Side-chain changes in a nanobody against a WXG100 protein

The target was a WXG100 family type VII secretion target from Planctomycetota.

Target sequence: MAFNLGRVTDCENRLQRDFVEFARLWSDVRETWQDERRAKFEQENLTSLGPSLNRFSAALRDFSDAVRKAERALDDEMTGNKSD

Starting nanobody, numbered sequentially along the chain: QVQLVESGGGVVQTGDSLMLSCTVSGHTSSIDAMGWFRQTPRKQREFVAAINVPIDFLIYGNSVKGRFTVSRDNAKNMVYLRMNSLKPEDTAVYFCAVDTSGNFEAAFGGEADYWGQGTQVTVSS

Here is the predicted structure of the unmutated complex.
Amino acid sequence: MAFNLGRVTDCENRLQRDFVEFARLWSDVRETWQDERRAKFEQENLTSLGPSLNRFSAALRDFSDAVRKAERALDDEMTGNKSD
Amino acid sequence: QVQLVESGGGVVQTGDSLMLSCTVSGHTSSIDAMGWFRQTPRKQREFVAAINVPIDFLIYGNSVKGRFTVSRDNAKNMVYLRMNSLKPEDTAVYFCAVDTSGNFEAAFGGEADYWGQGTQVTVSS
Repeated sequence: MAFNLGRVTDCENRLQRDFVEFARLWSDVRETWQDERRAKFEQENLTSLGPSLNRFSAALRDFSDAVRKAERALDDEMTGNKSD
Repeated sequence: QVQLVESGGGVVQTGDSLMLSCTVSGHTSSIDAMGWFRQTPRKQREFVAAINVPIDFLIYGNSVKGRFTVSRDNAKNMVYLRMNSLKPEDTAVYFCAVDTSGNFEAAFGGEADYWGQGTQVTVSS
């Protein structure tokens, strides 16, 4: 069976939801931790996390689009070759 | 207090691109999230896209993923929404929103603290 792009989409949605939850929890931490050490921790450990996730999500989208294009091209070249 | 002013709306055709802008002014140091919502007469306000400010994470509603991009310019206190591959279903009043409460879940539900006046986007077929 061909790779299920629905599972890739579900994974991306789940990842977004988990990082939304993380962002909310971090906002709670920021309310009680407000010194230069917190700001340094953010700069060193967290400011690259959002952009990295954004790049990963975009890459998953590009992958899904490429697979759809490839599967369509193969279907166009073949007649009636479908599994159950 | 935070004030929000949107611009950039208009009438375009299916497949076009459009960029909305939002100027954010006032007391901006407490902002946890900035983003965009849209509303049609028949539906509740729909989440479109947002930026979590502390970690610069971008969040998109399912109906716009891959087509819309949210971004910001901190030096100008601006937030943007670039809309590509527009469809008639994207026709709505688009609102800029800012959350200062840290309750990001409530902001997704349309309970953000501050809202702009809205800008109309109409996509003709």

Every structure and effect reported here was computed rather than measured, with outcomes resting on a model's rating of the predicted interface.

Candidate 1. P54T+I59V changed two CDR2 residues of the starting binder, the first template. P54 had rested on target R30, and I59 on target Q16 and V20. As for predicted binding, the candidate ended up about where the template stood, and was not kept. T54 and V59 touched the same partners, suggesting that small branched side chains could fill both places. Binder I55 gained target L46, while F57 traded target Q16 and L53 for V20.

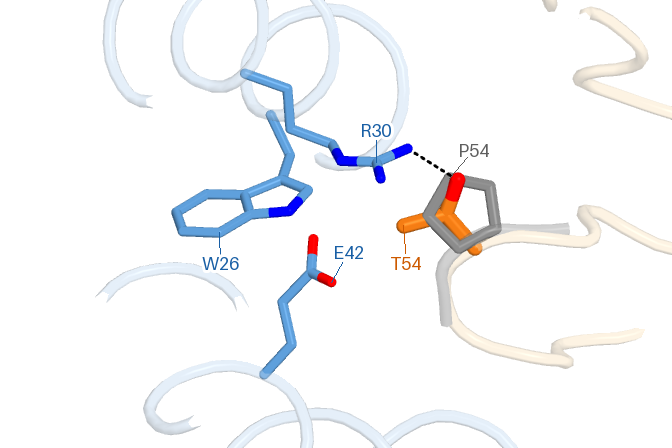
P54T beside target W26, R30 and E42, with the old side chain gray, the new one orange and target residues blue. The close-ups each come from a single predicted structure, whose polar contacts are dashed; the text goes by what most predictions agree on, which may be fewer bonds.

Candidate 2. P54E+I59N put an acid in place of the proline against target R30, and an amide in place of the isoleucine against target Q16 and V20. If both were applied, binding was expected to go down. No reliable pose emerged to explain this, though asparagine would plausibly cover the nonpolar V20 less well than isoleucine or valine.

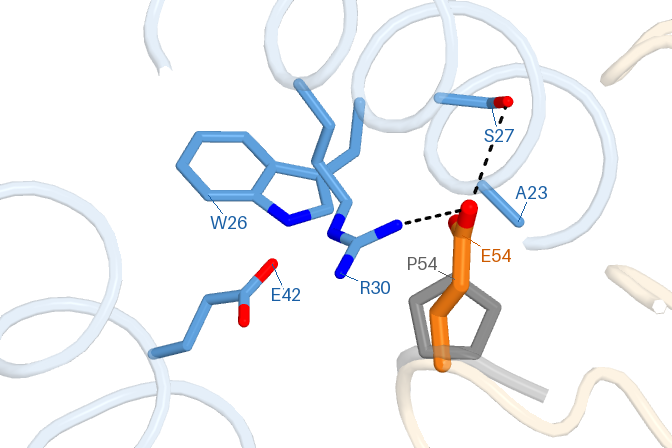
P54E with target A23, W26, S27, R30 and E42.

Candidate 3. P54K+F57W replaced the proline on target R30 and the phenyl ring lying among target Q16, F19, G50 and L53. Upon these changes, the complex was predicted to form less readily. The binder could not be placed with confidence, so repulsion between lysine and R30 and crowding by the larger indole remained conjectures.

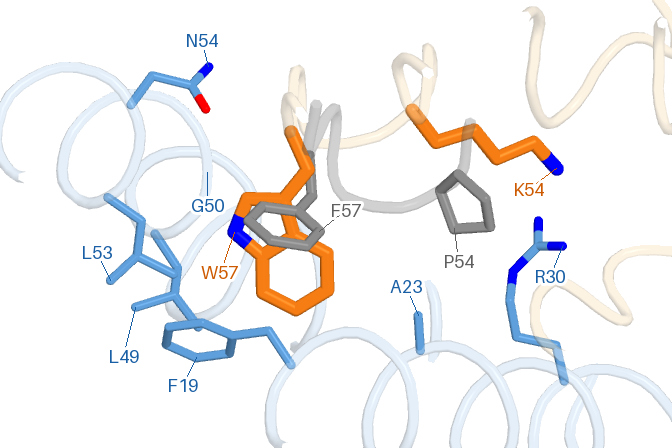
P54K+F57W with target F19, R30, G50 and L53.

Candidate 4. I55L+D56N altered I55, which had touched target F22, and D56, which had touched target P51 and hydrogen bonded through its backbone to target N54. The prediction for this pair: likely a better binder, and it became the template. L55 reached target F19, F22, A23 and L46, while N56 kept the backbone bond. Wider coverage of that hydrophobic patch may have helped, although removal of the charge at 56 could also have contributed.

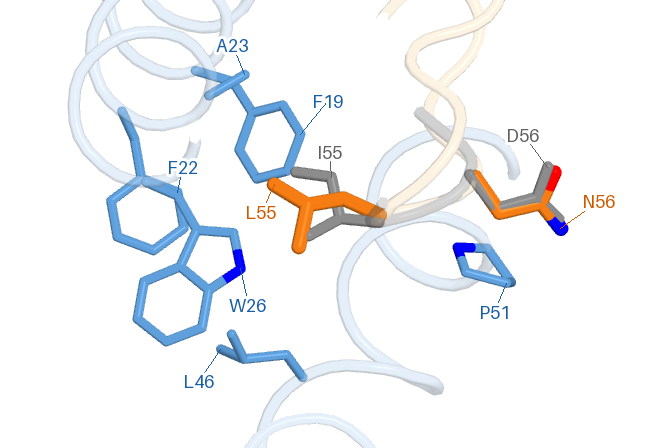
I55L+D56N with target F19, F22, A23, L46 and P51.

Candidate 5. P54S+L55V exchanged the proline against target R30 for serine and shortened the leucine spanning target F19, F22, A23 and L46. As for this pair, the binder ended up binding far worse in the model. There was no dependable pose from which to read a cause. Losing proline's rigidity and some nonpolar surface together may have left the loop poorly anchored.

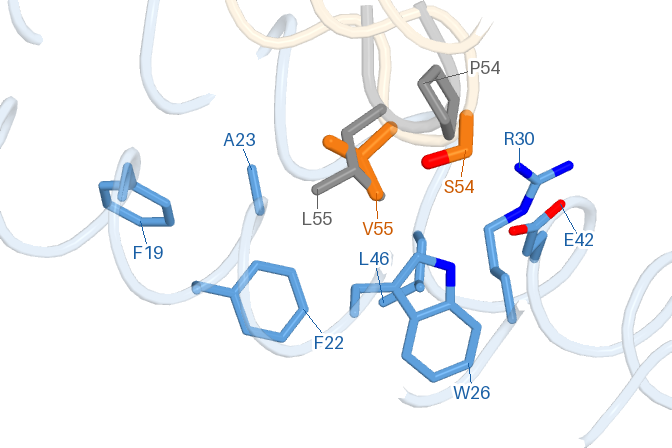
P54S+L55V with target F19, F22, W26, R30 and L46.

Candidate 6. N52I+P54F replaced N52, which had only grazed target A23, and P54, whose sole partner was target R30. If these were applied, predicted binding went up, and both were carried forward. I52 settled against A23, and F54 spread over target A23, W26, S27 and R30. In CDR3, binder F104 gained target A23 and R24. The phenyl ring probably suited the flat tryptophan and the long arginine side chain, but its share could not be separated from that of I52.

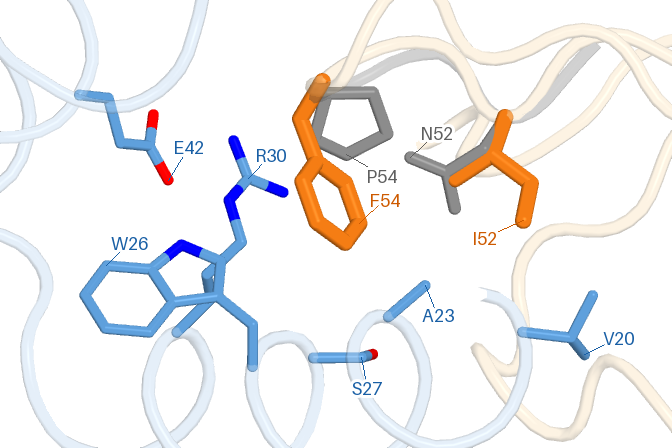
N52I+P54F with target A23, W26, S27 and R30.

Candidate 7. I59T+F104A trimmed the isoleucine on target Q16 and V20 and removed the ring on target A23 and R24. Upon these changes, the modelled complex formed less readily. Neither T59 nor A104 held a steady contact, although binder F108 picked up R24. The loss of nonpolar cover at two places along the target helix was the likely cost.

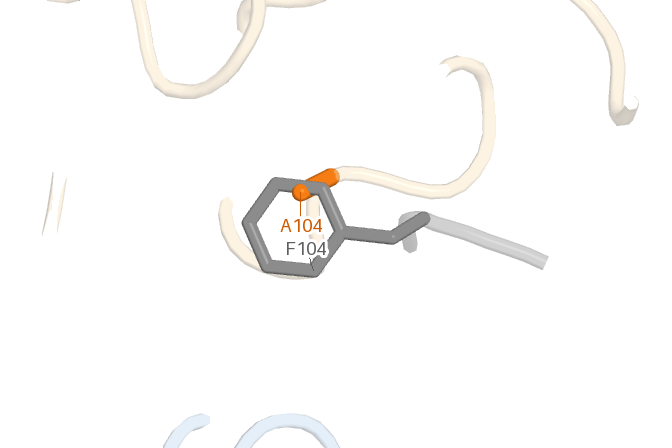
F104A, with the old binder laid onto the new pose and no target residue near enough to draw.

Candidate 8. L58I+F104L changed L58, which had lain against target N54 and bonded to it through the backbone, and F104, on target A23 and R24. The computed verdict: likely a poorer binder than the template. I58 preserved both interactions, but L104 held only A23, and binder Y60 lost its backbone hydrogen bond to target Q16. Leucine may have lacked the breadth to span both of the ring's partners.

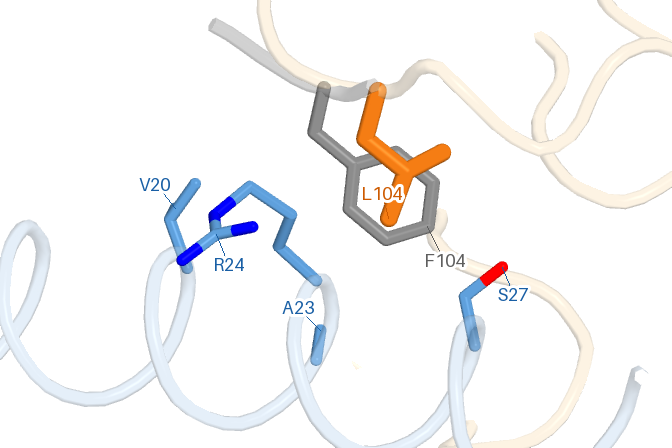
F104L with target V20, A23, R24 and S27.

Candidate 9. N56F+F104V replaced N56, which in this template touched target P51 and made a backbone bond to target N54, along with the ring over target A23 and R24. As for these changes, the binder ended up with weaker predicted binding. F56 kept its predecessor's contacts and added target T47, whereas V104 retained only R24. Any benefit from the added packing apparently fell short of offsetting the smaller residue at 104.

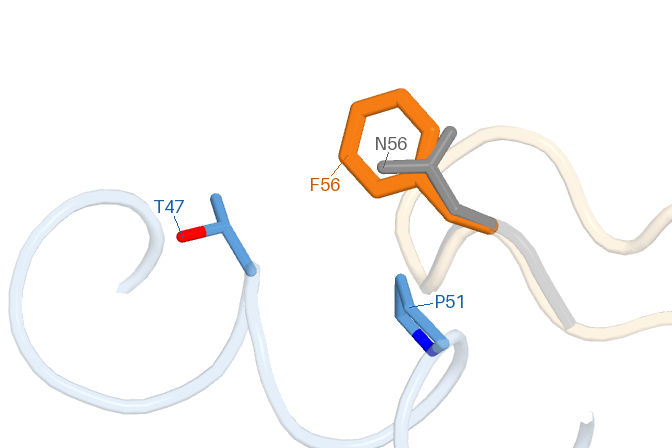
N56F with target T47 and P51.

Candidate 10. F54L+L55I removed the ring covering target A23, W26, S27 and R30 and reshaped the leucine on target F22 and A23. If the pair was applied, binding was predicted to fall. L54 reached only W26 and R30, and I55 gave up leucine's packing for a hydrogen bond between its backbone and that of target G50. Thinner coverage around A23 may have outweighed contacts gained elsewhere, such as binder F104 with target V20.

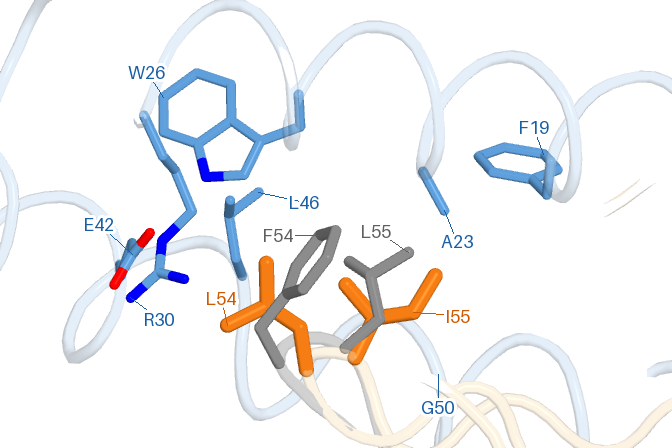
F54L+L55I with target A23, W26, R30 and G50.

Candidate 11. I52V+N56Q shortened the residue on target A23 and lengthened the one engaging target P51 and N54. Upon these changes, the complex was expected to form about as readily, and the template stayed. V52 only brushed A23, Q56 kept both interactions, and binder Y60 lost its bond to target Q16. Both positions seemed tolerant of a close chemical relative.

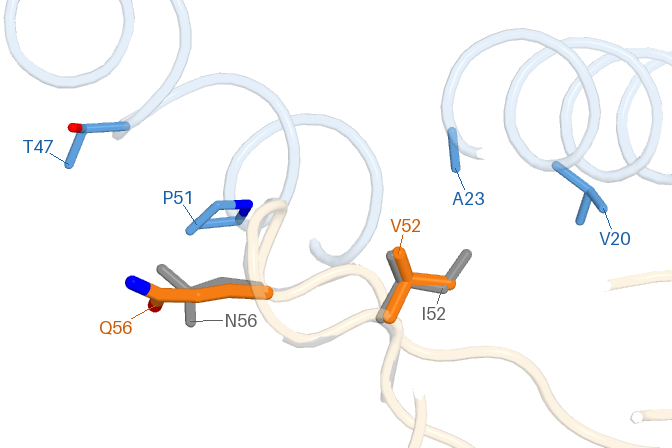
I52V+N56Q with target V20, A23, T47 and P51.

Candidate 12. F54E+L58G swapped the ring on target A23, W26, S27 and R30 for an acid and removed the side chain lying on target N54. These changes in the binder: likely a far poorer binder than the template, by prediction. E54 formed a salt bridge with R30 but lost the other partners, and G58 lost the backbone bond and scarcely met N54. An ion pair probably could not repay the lost packing, and glycine may also have loosened the backbone.

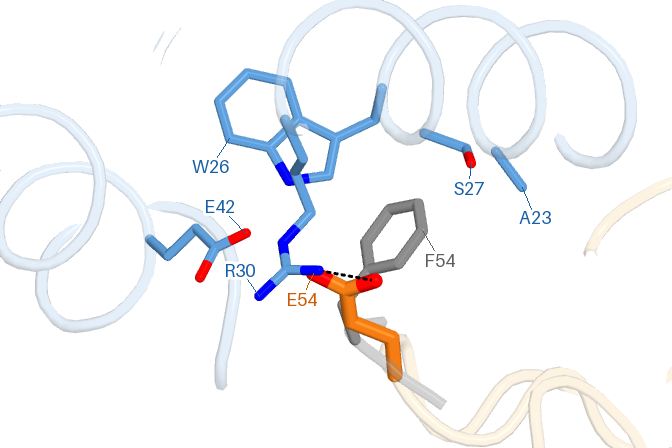
F54E with target A23, W26, S27, R30 and E42.

Candidate 13. I52N+L55I+A107Q changed I52, on target A23, L55, on target F22 and A23, and A107, which had no stable partner. As for this trio, the binder ended up binding worse in the prediction. N52 hardly reached A23, I55 touched target F22 and L46 and bonded to the G50 backbone, and Q107 met target R17. Binder D32 gained a hydrogen bond to target S27, but F54 lost target W26 and F108 lost target V20. The new polar contacts seemed a poor exchange for hydrophobic ones.

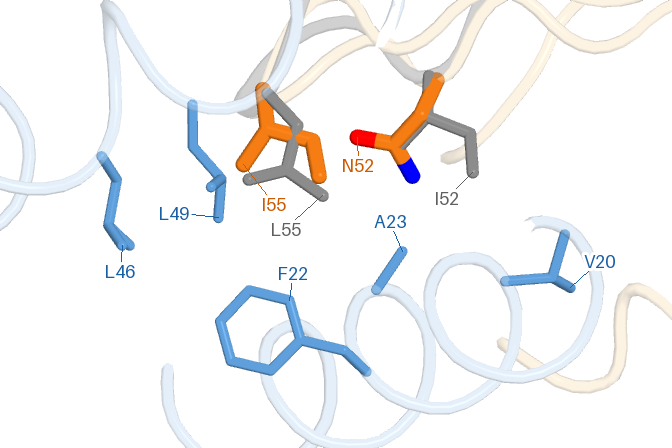
I52N+L55I with target V20, F22, A23 and L46.

Candidate 14. F57H+F104Y made two rings more polar, the first having touched target F19, G50 and L53 and the second target A23 and R24. If both were applied, computed binding went down. Each ring kept those partners and added a hydrogen bond, H57 to target N54 and Y104 to target S27. However, binder F54 lost S27 and Y60 lost its bond to target Q16. The new bonds may not have repaid the cost of stripping water from the polar groups.

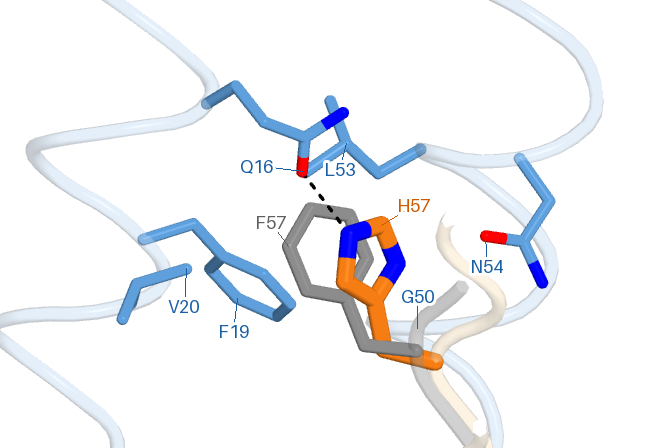
F57H with target F19, G50, L53 and N54.

Candidate 15. N56G+F104P replaced the asparagine engaging target P51 and N54 and the ring on target A23 and R24. Upon these changes, the complex formed less readily in the model. G56 kept only the backbone bond, and P104 merely skimmed target A23 and S27. Binder F54 also lost S27, and F57 lost target G50. Reduced packing and altered loop shapes were both plausible causes.

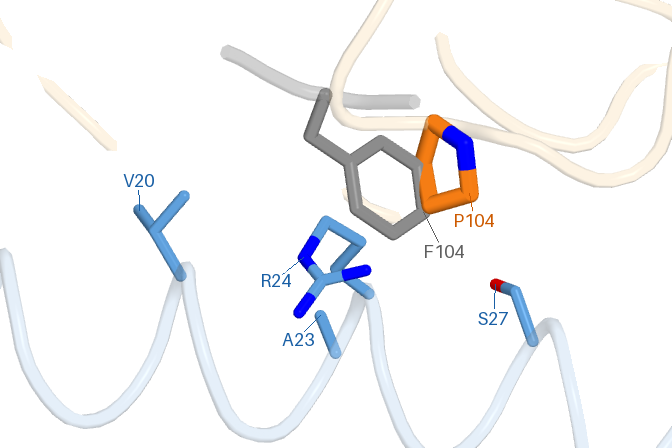
F104P with target V20, A23, R24 and S27.

Candidate 16. I52F+F54E+F57Y changed I52, on target A23, F54, on target A23, W26, S27 and R30, and F57, on target F19, G50 and L53. The prediction for all three: likely a poorer binder than the template. F52 added target F19 and V20 as binder I59 lost V20, and Y57 kept the old ring's partners. E54 formed a salt bridge with R30 but also sat near target E42. That repulsion and the loss of W26 offered a likely, though unisolated, explanation.

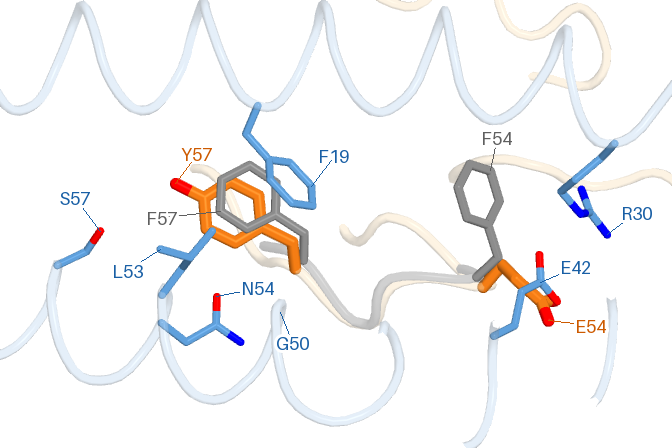
F54E+F57Y with target F19, R30, E42, G50 and L53.

Candidate 17. L55V+F57Y shortened the leucine on target F22 and A23 and added a hydroxyl to the ring on target F19, G50 and L53. As for this pair, the binder ended up with better predicted binding and became the template. V55 touched F19 and bonded backbone to backbone with G50, while Y57 added target Q16 and N54. Binder N56 traded its bond to N54 for one to the target T47 backbone, and I59 largely withdrew. Both changes had appeared in poorer candidates that lacked F54, so their value probably depended on their neighbors.

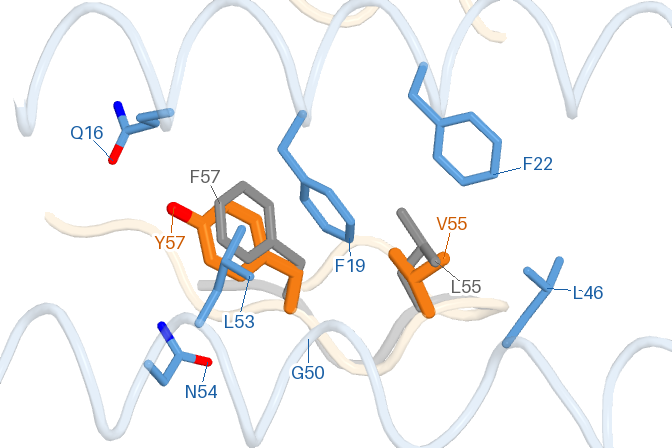
L55V+F57Y with target Q16, F19, F22, G50 and N54.

Candidate 18. I31P+F54G+I59Y altered I31 in CDR1, which had no lasting contact, F54, on target A23, W26, S27 and R30, and I59, now only grazing target Q16 and V20. If these were applied, binding was predicted to drop sharply. P31 brushed R30, G54 made only glancing contact with target E42, L46 and T47, and Y59 lay on Q16. Binder D32 also came near the like charge of target E31. Loss of the ring at 54 was the most plausible of several causes.

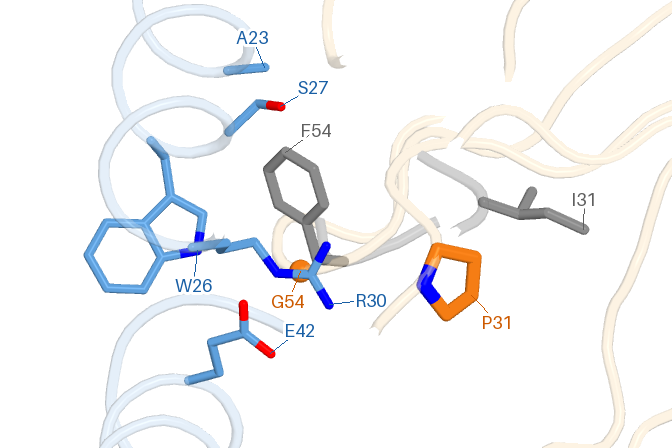
I31P+F54G with target A23, W26, S27, R30 and E42.

Candidate 19. D32L+S101G+A107F replaced D32, which formed a salt bridge with target R30, S101, which lightly touched target S27 and E31, and A107, which had no steady partner. Upon these changes, the complex was predicted to form more readily, and all three were kept. L32 lay against R30, G101 skimmed S27, and F107 found no steady partner either. Binder E105 and F108 gained target V20 as F104 lost it, and F54 lost S27. Leucine may have suited the arginine's nonpolar stem while removing an acid near E31, but the contacts did not settle which change mattered.

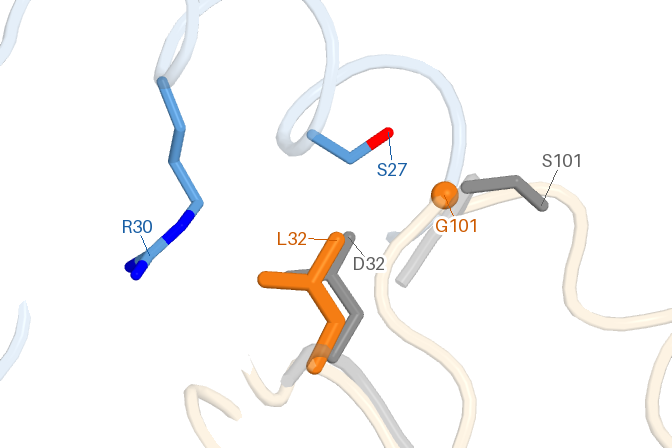
D32L+S101G with target S27 and R30.

Candidate 19 was the best design overall, with a confidently modelled interface and far better predicted binding than the start. It carried D32L+N52I+P54F+I55V+D56N+F57Y+S101G+A107F.

Final sequence: QVQLVESGGGVVQTGDSLMLSCTVSGHTSSILAMGWFRQTPRKQREFVAAIIVFVNYLIYGNSVKGRFTVSRDNAKNMVYLRMNSLKPEDTAVYFCAVDTGGNFEAFFGGEADYWGQGTQVTVSS

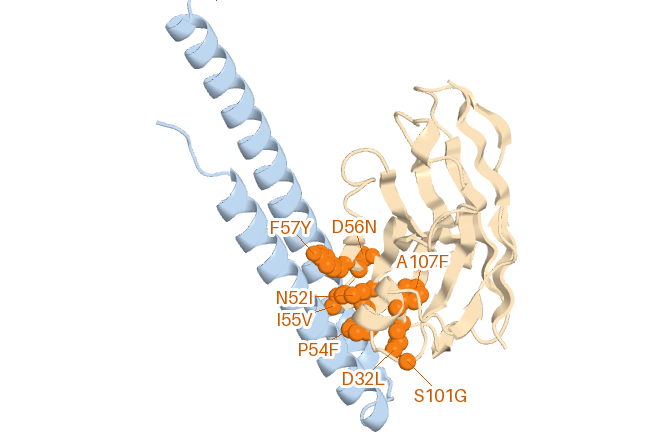
The whole final complex, with the target pale blue, the binder pale orange and side chains that differ from the start as orange spheres.

The predictions favored a binder that laid a largely hydrophobic CDR2 across the target's helices. They preferred phenylalanine at binder position 54, over target A23, W26 and R30, and phenylalanine or tyrosine at 57, against target F19, G50 and L53. Position 52 suited isoleucine or valine near target A23, and 55 suited leucine or, alongside F54 and Y57, valine. An amide served at 56 beside target P51, while the backbones of V55 and L58 bonded to target G50 and N54, respectively. Outside CDR2, the favored design placed L32 on target R30, F104 on target A23 and R24, and E105 and F108 on target V20.

The predictions disfavored candidates with a charged residue, serine or glycine at binder position 54, histidine or tryptophan at 57, glycine at 58, a small polar residue at 59, or any tested replacement of F104. Because changes always came in groups, these preferences were inferences from recurring patterns. On the whole, the predictions favored keeping broad nonpolar contact over trading it for an extra hydrogen bond or salt bridge.